# Substitutions in a minibinder against a molybdopterin synthase sulfur carrier subunit

The target was the molybdopterin synthase sulfur carrier subunit from a Rhodospirillaceae bacterium.

Target sequence: MIKPKVRVVLANSLSRQYTGGKTDFEIEATRVRDILKALQGMFPGIREHLEEETAVSIDGMIYDDAYLQEVTASAEVFFIPKLDAG

Starting binder: NAVAAYKRRLREEKGIEILEFRPERSPDMVTYIVRARTPDGEEFTNGVPLPPPPNSEPAQARQAIKALSLAAQVILIRAERLRERRAAAAQ

The two are predicted to dock like this:
Amino acid sequence: MIKPKVRVVLANSLSRQYTGGKTDFEIEATRVRDILKALQGMFPGIREHLEEETAVSIDGMIYDDAYLQEVTASAEVFFIPKLDAG
Amino acid sequence: NAVAAYKRRLREEKGIEILEFRPERSPDMVTYIVRARTPDGEEFTNGVPLPPPPNSEPAQARQAIKALSLAAQVILIRAERLRERRAAAAQ
Repeated sequence: MIKPKVRVVLANSLSRQYTGGKTDFEIEATRVRDILKALQGMFPGIREHLEEETAVSIDGMIYDDAYLQEVTASAEVFFIPKLDAG
Repeated sequence: NAVAAYKRRLREEKGIEILEFRPERSPDMVTYIVRARTPDGEEFTNGVPLPPPPNSEPAQARQAIKALSLAAQVILIRAERLRERRAAAAQ
């Protein structure tokens, strides 16, 4: 089965730290773990930060621990900091 | 109380007005339903499923604030992206 493409958006703090400012990605995935693997391949070091310090929004549902969550075709997936430090 | 104070901070500091905040409880999970309006007048609804907090007022308040904080971050991103799409379309 061909994996659907999902739109992935990183919060600005993540993009500044890891991707050189790029916030939007289109990634073939059926689960959040697929997104993590793809991003790690592009930006070494990002996976551990995403797994430990971010929450994930999938079409309006925001998961504090999203590793195994499924994503659907054309889903919009946001990675945001877990803690609102201020 | 702390939750009310946090909602006030969201309005004053971020321009986010919380229109509805409701916990939906089950044995394994509390899903917080957050409906809010952004400064540009758009409304968004988000769900935040979290493990049930301990049965104490401080723990319940802390988790409610966590849910509001996460929802607000997503709402601000969605509002900014919508604003950018509208500005591009106006060209």

All structures and binding effects here were computed, not measured.

## Design 1: R81→I

Binder R81, on helix 2, formed salt bridges with target D24 and E76 and lay against target F78, close to the target's like-charged R7. Predictions suggested that R81→I may leave the binder less potent than the starting design.

No reliable bound arrangement emerged. Losing the salt bridges probably cost more than any relief from repulsion repaid, and the substitution was dropped.

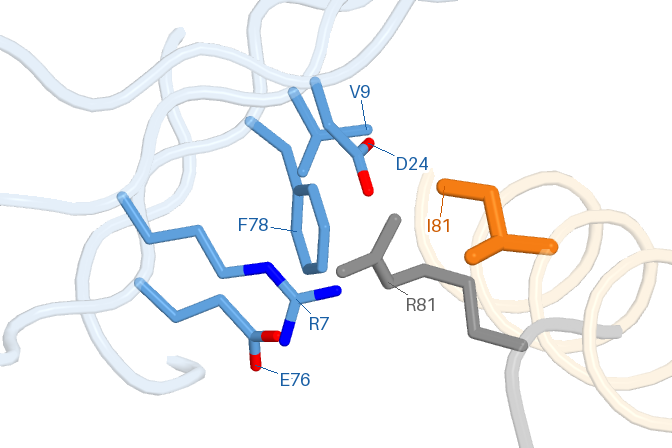
R81→I with target R7, V9, D24, E76 and F78, showing the old side chain in gray, the new one in orange and target residues in blue. The close-ups each come from a single predicted structure, whose polar contacts are dashed; the text follows the consensus of the predictions, so the two can differ.

## Design 2: A71→L

Binder A71, on helix 2, only grazed target I62. Per the model, A71→L probably lowered affinity sharply.

The binder could not be placed on the target with confidence. Alanine may have occupied a space too tight for leucine, and it stayed.

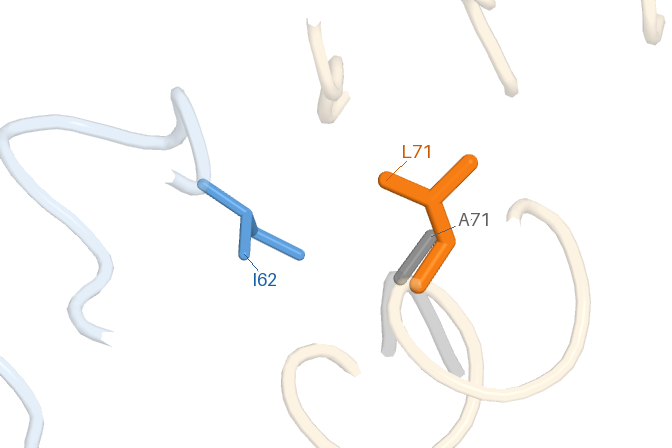
A71→L beside target I62.

## Design 3: Y6→N

Binder Y6, on helix 1, hydrogen-bonded to target D84. Our model estimated that Y6→N diminished binding.

N6 made no lasting target contact, presumably because it was too short, and binder R85 now sat near the target's R7, another positive charge. Either change could have hurt, and the starting design remained the best so far.

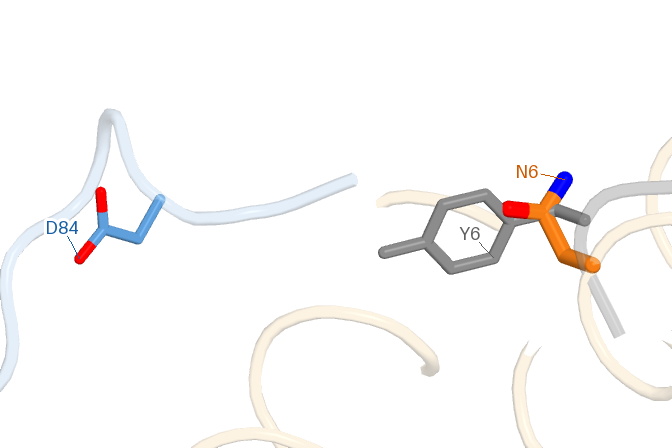
Y6→N with target D84.

## Design 4: K66→N + L70→M

On binder helix 2, K66 formed a salt bridge with target D64, while L70 rested against target I62 and K82. Bearing both substitutions, the binder was predicted to bind less strongly.

The modelled complex was too uncertain to read. A lost charge pair or a poorer fit for flexible methionine could have been responsible, and neither substitution was kept.

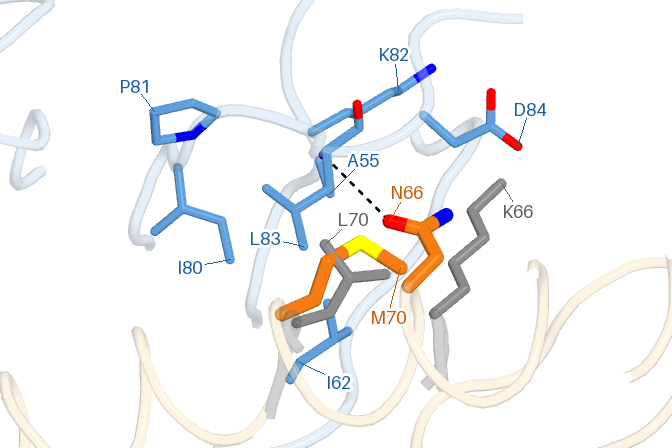
K66→N + L70→M with target A55, I62, I80 and P81 through D84.

## Design 5: K66→F

Binder K66, the salt-bridge partner of target D64, was now replaced alone. When assessed, K66→F outperformed the starting design in predicted binding.

F66 packed against target D64 and K82, while binder Y6 lost its hydrogen bond to target D84. A ring lying along the hydrocarbon part of a lysine may have been worth more than the charge pair. This became the best design so far.

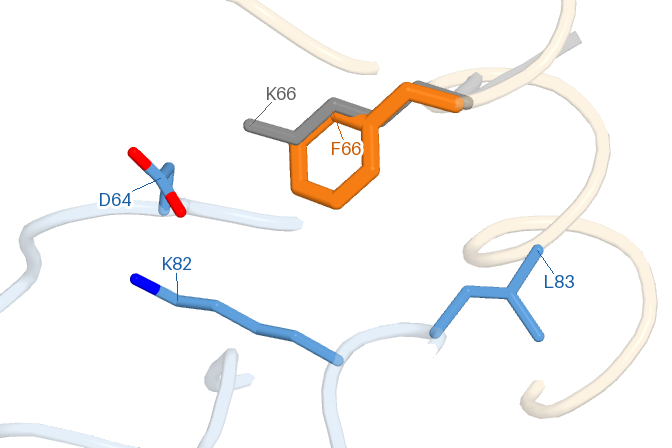
K66→F with target D64, K82 and L83.

## Design 6: R78→F

Binder R78, on helix 2, leaned on the target's F78. The calculation indicated that R78→F may make the binder less potent than the best design so far.

The new ring still met target F78, and binder I77 gained contact with target I80. However, binder N46, L70 and V74 lost their packing on target G60, I80 and F78, respectively. The rigid ring seemed to unsettle the surrounding fit, so it was discarded.

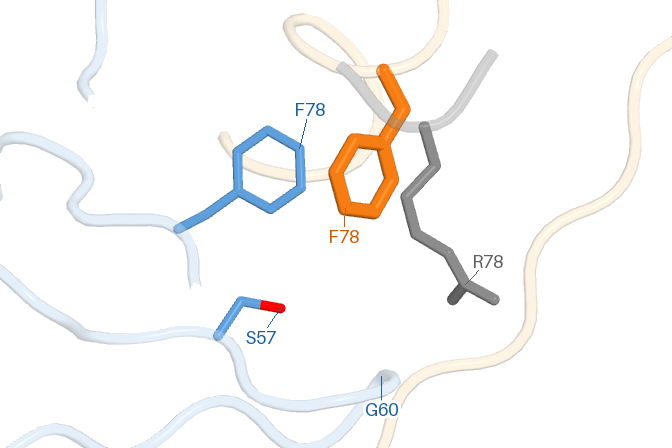
Binder R78→F with target S57, G60 and F78.

## Design 7: V48→M

Binder V48, on strand 3, sat against target I62. According to the model, V48→M probably reduced affinity.

M48 reached both I62 and D64 on the target, but binder N46 lost its contact with I62. The longer side chain may have disturbed a strand that suited β-branched valine, which was retained.

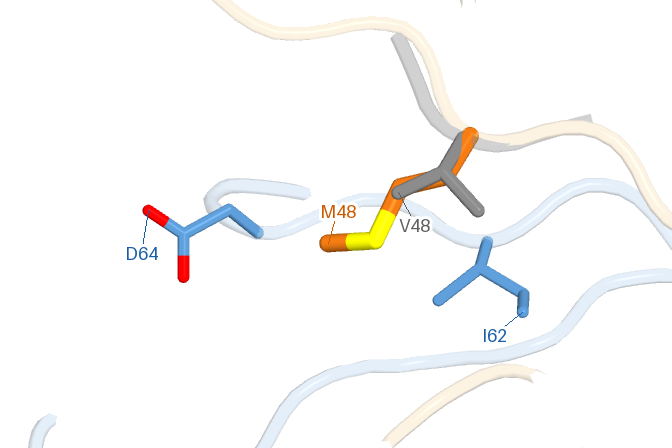
V48→M with target I62 and D64.

## Design 8: L70→F + Q73→G

In the best design so far, binder L70 contacted target A55, I62 and I80. Binder Q73, a helical turn away, packed against target I80 and P81 and hydrogen-bonded to the P81 backbone. Our model estimated that the pair greatly weakened binding.

It found no dependable complex. Phenylalanine could have crowded the site, while glycine removed a hydrogen-bonding side chain and could have loosened the helix. Their effects could not be separated here, and both were dropped.

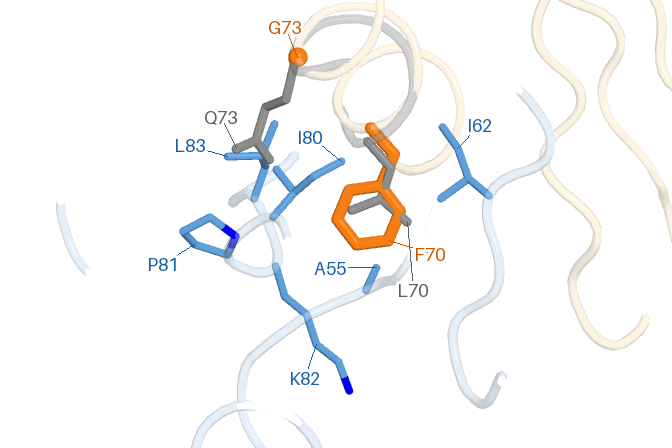
L70→F + Q73→G with target A55, I62 and I80 through L83.

## Design 9: G47→W + E84→R

Binder G47, on strand 3, made backbone-to-backbone hydrogen bonds with target G60 and I62. Binder E84, on helix 2, had no persistent target contact. With these substitutions, the binder was expected to bind more strongly.

W47 preserved the backbone pairing and added packing against target G60 and M61, although binder N46 stopped packing on G60. R84 found no steady partner in this structure. The tryptophan's added surface was a plausible explanation, but neither substitution was tested alone. Both joined F66 in the best design so far.

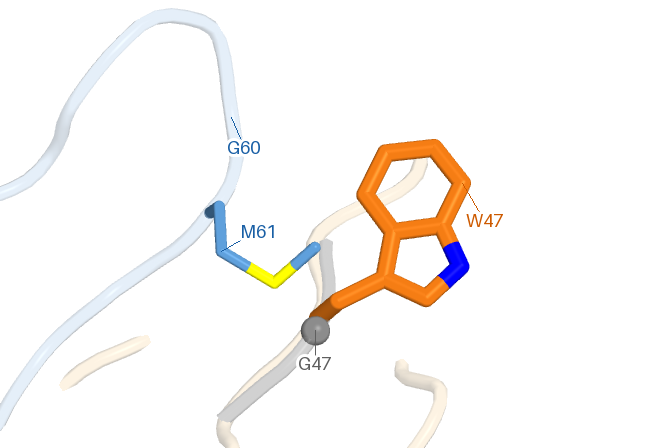
G47→W with target G60 and M61.

## Design 10: F66→M + R85→Q

Binder F66 lay against target D64 and K82, while R85, farther along helix 2, just brushed target E76. On assessment, the pair fell short of the best design so far in predicted binding.

M66 only skimmed target D64, and Q85 had no stable contact. Losing the ring's packing or the positive charge near target E76 could have explained the decline. Neither substitution went forward.

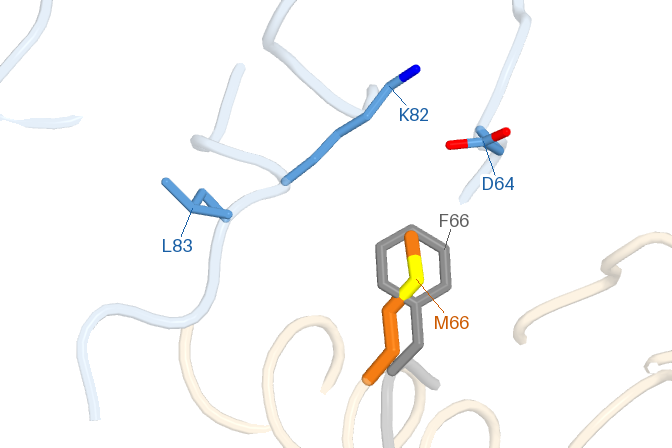
F66→M with target D64, K82 and L83.

## Design 11: F66→R + R85→F

The same binder residues changed again: F66 against target D64 and K82, and R85 at the edge of target E76. Modelling suggested that this pair may render the binder less potent than the best design so far.

R66 formed a salt bridge with target D64, but F85 found no consistent partner. Binder L70 lost its packing on target A55, as did binder Q73 on target P81. The salt bridge apparently did not offset the combined losses, and the pair was set aside.

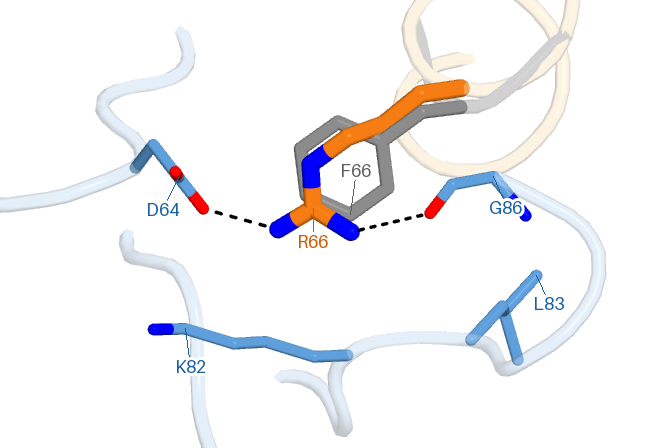
F66→R with target D64, K82, L83 and G86.

## Design 12: R78→Q

Binder R78 packed against target F78 without forming a salt bridge to the target. Per the model, R78→Q probably boosted affinity.

Q78 kept that packing, while binder N46 lost its hydrogen bond to the target's G60 backbone, so the contacts did not explain the gain. Perhaps a smaller, neutral side chain was easier to bury. Q78 was carried into the best design so far.

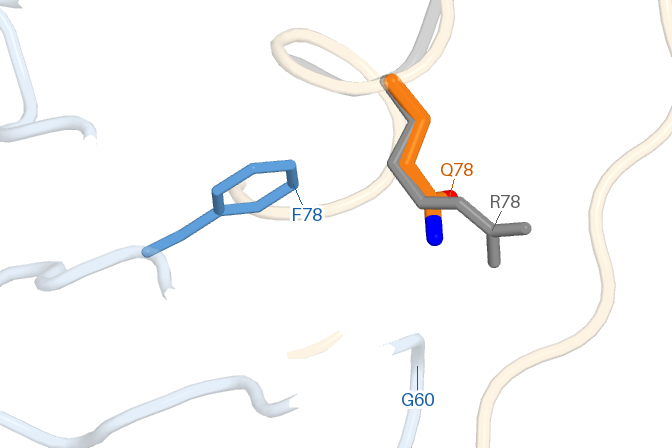
Binder R78→Q with target G60 and F78.

## Design 13: A4→L

Binder A4, on helix 1, had no regular contact with the target. Our model estimated that A4→L left binding about the same.

L4 made none either, so the extra hydrophobic surface presumably had nothing on the target to cover. Alanine was kept.

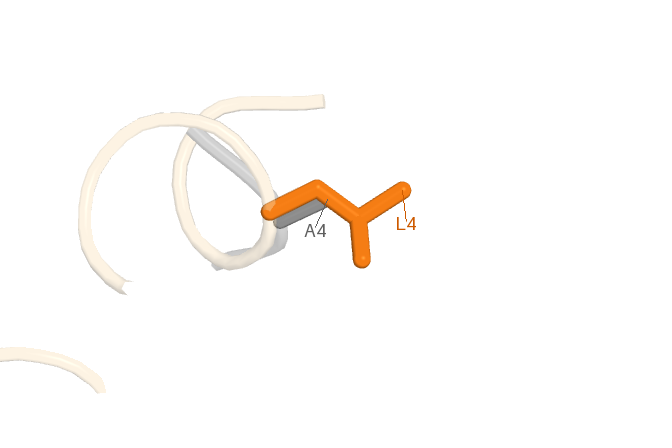
A4→L, with no target residue near enough to draw.

## Design 14: F66→D

In the best design so far, binder F66 rested on target K82. Carrying F66→D, the binder was predicted to hold the target less tightly.

D66 made only glancing contact with target L83, although binder W47 regained the packing on target G60 seen in design 9. Aspartate gave up the ring's surface and may also have been repelled by target D64. F66 stayed.

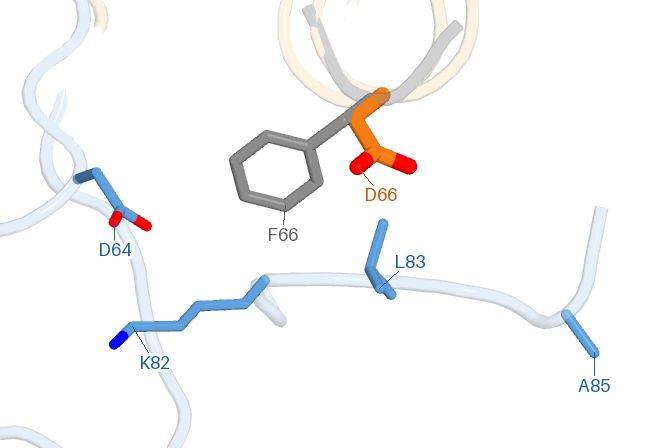
F66→D with target D64, K82, L83 and A85.

## Design 15: L70→F

Binder L70, nestled against target A55, I62 and I80, was now changed alone. When assessed, L70→F fell far below the best design so far in computed binding.

F70 kept those partners and added target D64 and K82, and binder W47 picked up target G60. The contacts alone did not explain the drop, but the ring may have been too bulky to sit comfortably. It was rejected, and the result suggested that it had also contributed to the loss in design 8.

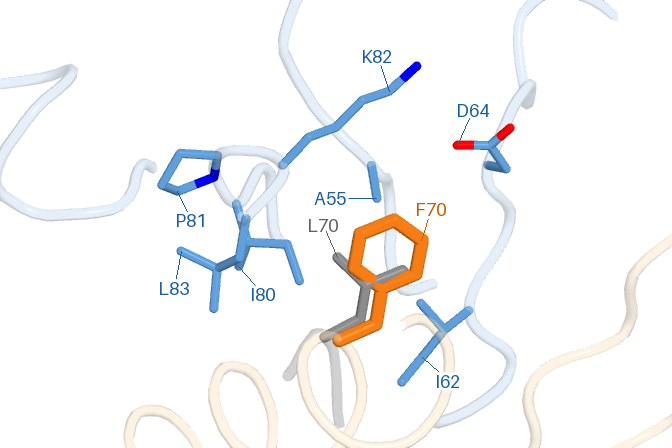
L70→F with target A55, I62, D64 and I80 through L83.

## Design 16: L50→M + L70→V

Binder L50, on strand 3, lay against target D64, and binder L70 against target A55, I62 and I80. Bearing these substitutions, the binder was predicted to bind much less strongly.

M50 hardly reached target D64. V70 retained target I62 and I80 but lost A55, while binder W47 gained target G60. Valine, shorter and less suited to helices, may have underfilled the site, although methionine could have shared the blame. Neither was adopted.

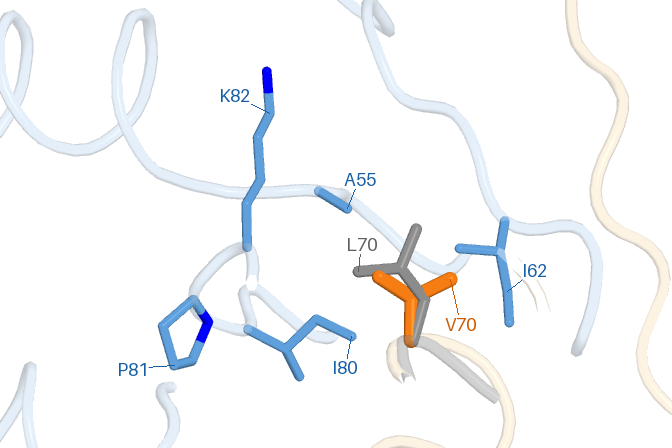
L70→V with target A55, I62, I80, P81 and K82.

## The final design and what the predictions favored

The best overall was design 12, carrying G47→W + K66→F + R78→Q + E84→R. Its predicted binding was far better than the starting design's, and its interface was modelled with confidence.

Final binder: NAVAAYKRRLREEKGIEILEFRPERSPDMVTYIVRARTPDGEEFTNWVPLPPPPNSEPAQARQAIFALSLAAQVILIQAERLRRRRAAAAQ

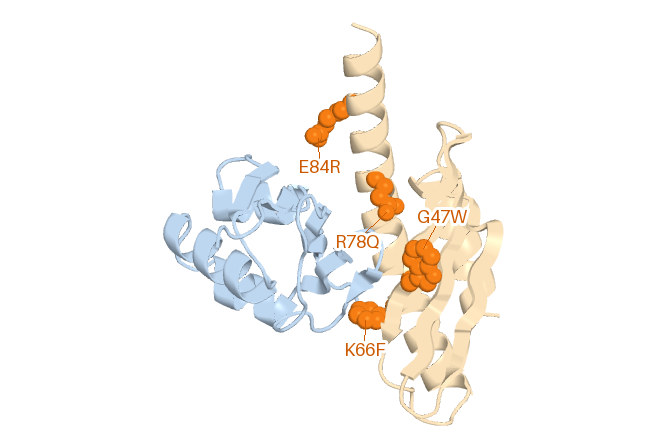
The whole final complex, with the target pale blue, the binder pale orange and the side chains that differ from the start as orange spheres.

The predictions favored a binder that paired strand 3 with the target backbone at G60 and I62 and laid helix 2 across target I62, F78 and I80. On the binder strand, tryptophan at 47 (introduced together with R84) covered target M61, valine did better than methionine at 48, and P49 met target M61 and Y63.

On the binder helix, they favored phenylalanine at 66 against target K82, leucine at 70, a small residue at 71, and glutamine over arginine or phenylalanine at 78. Binder Q73, V74 and I77 also lined the interface but were never varied alone. Farther along, binder R81, R84 and R85 supplied positive charges for target D24 and E76 in the final model, though only R81 was tested separately.

The changes to avoid were extra bulk at binder positions 70 and 71 and the pair that shortened 70 to valine, all of which brought large predicted losses. Giving up the ring at 66 or the arginine at 81 was also disfavored. Around target I62, side-chain fit appeared to matter more than added contacts.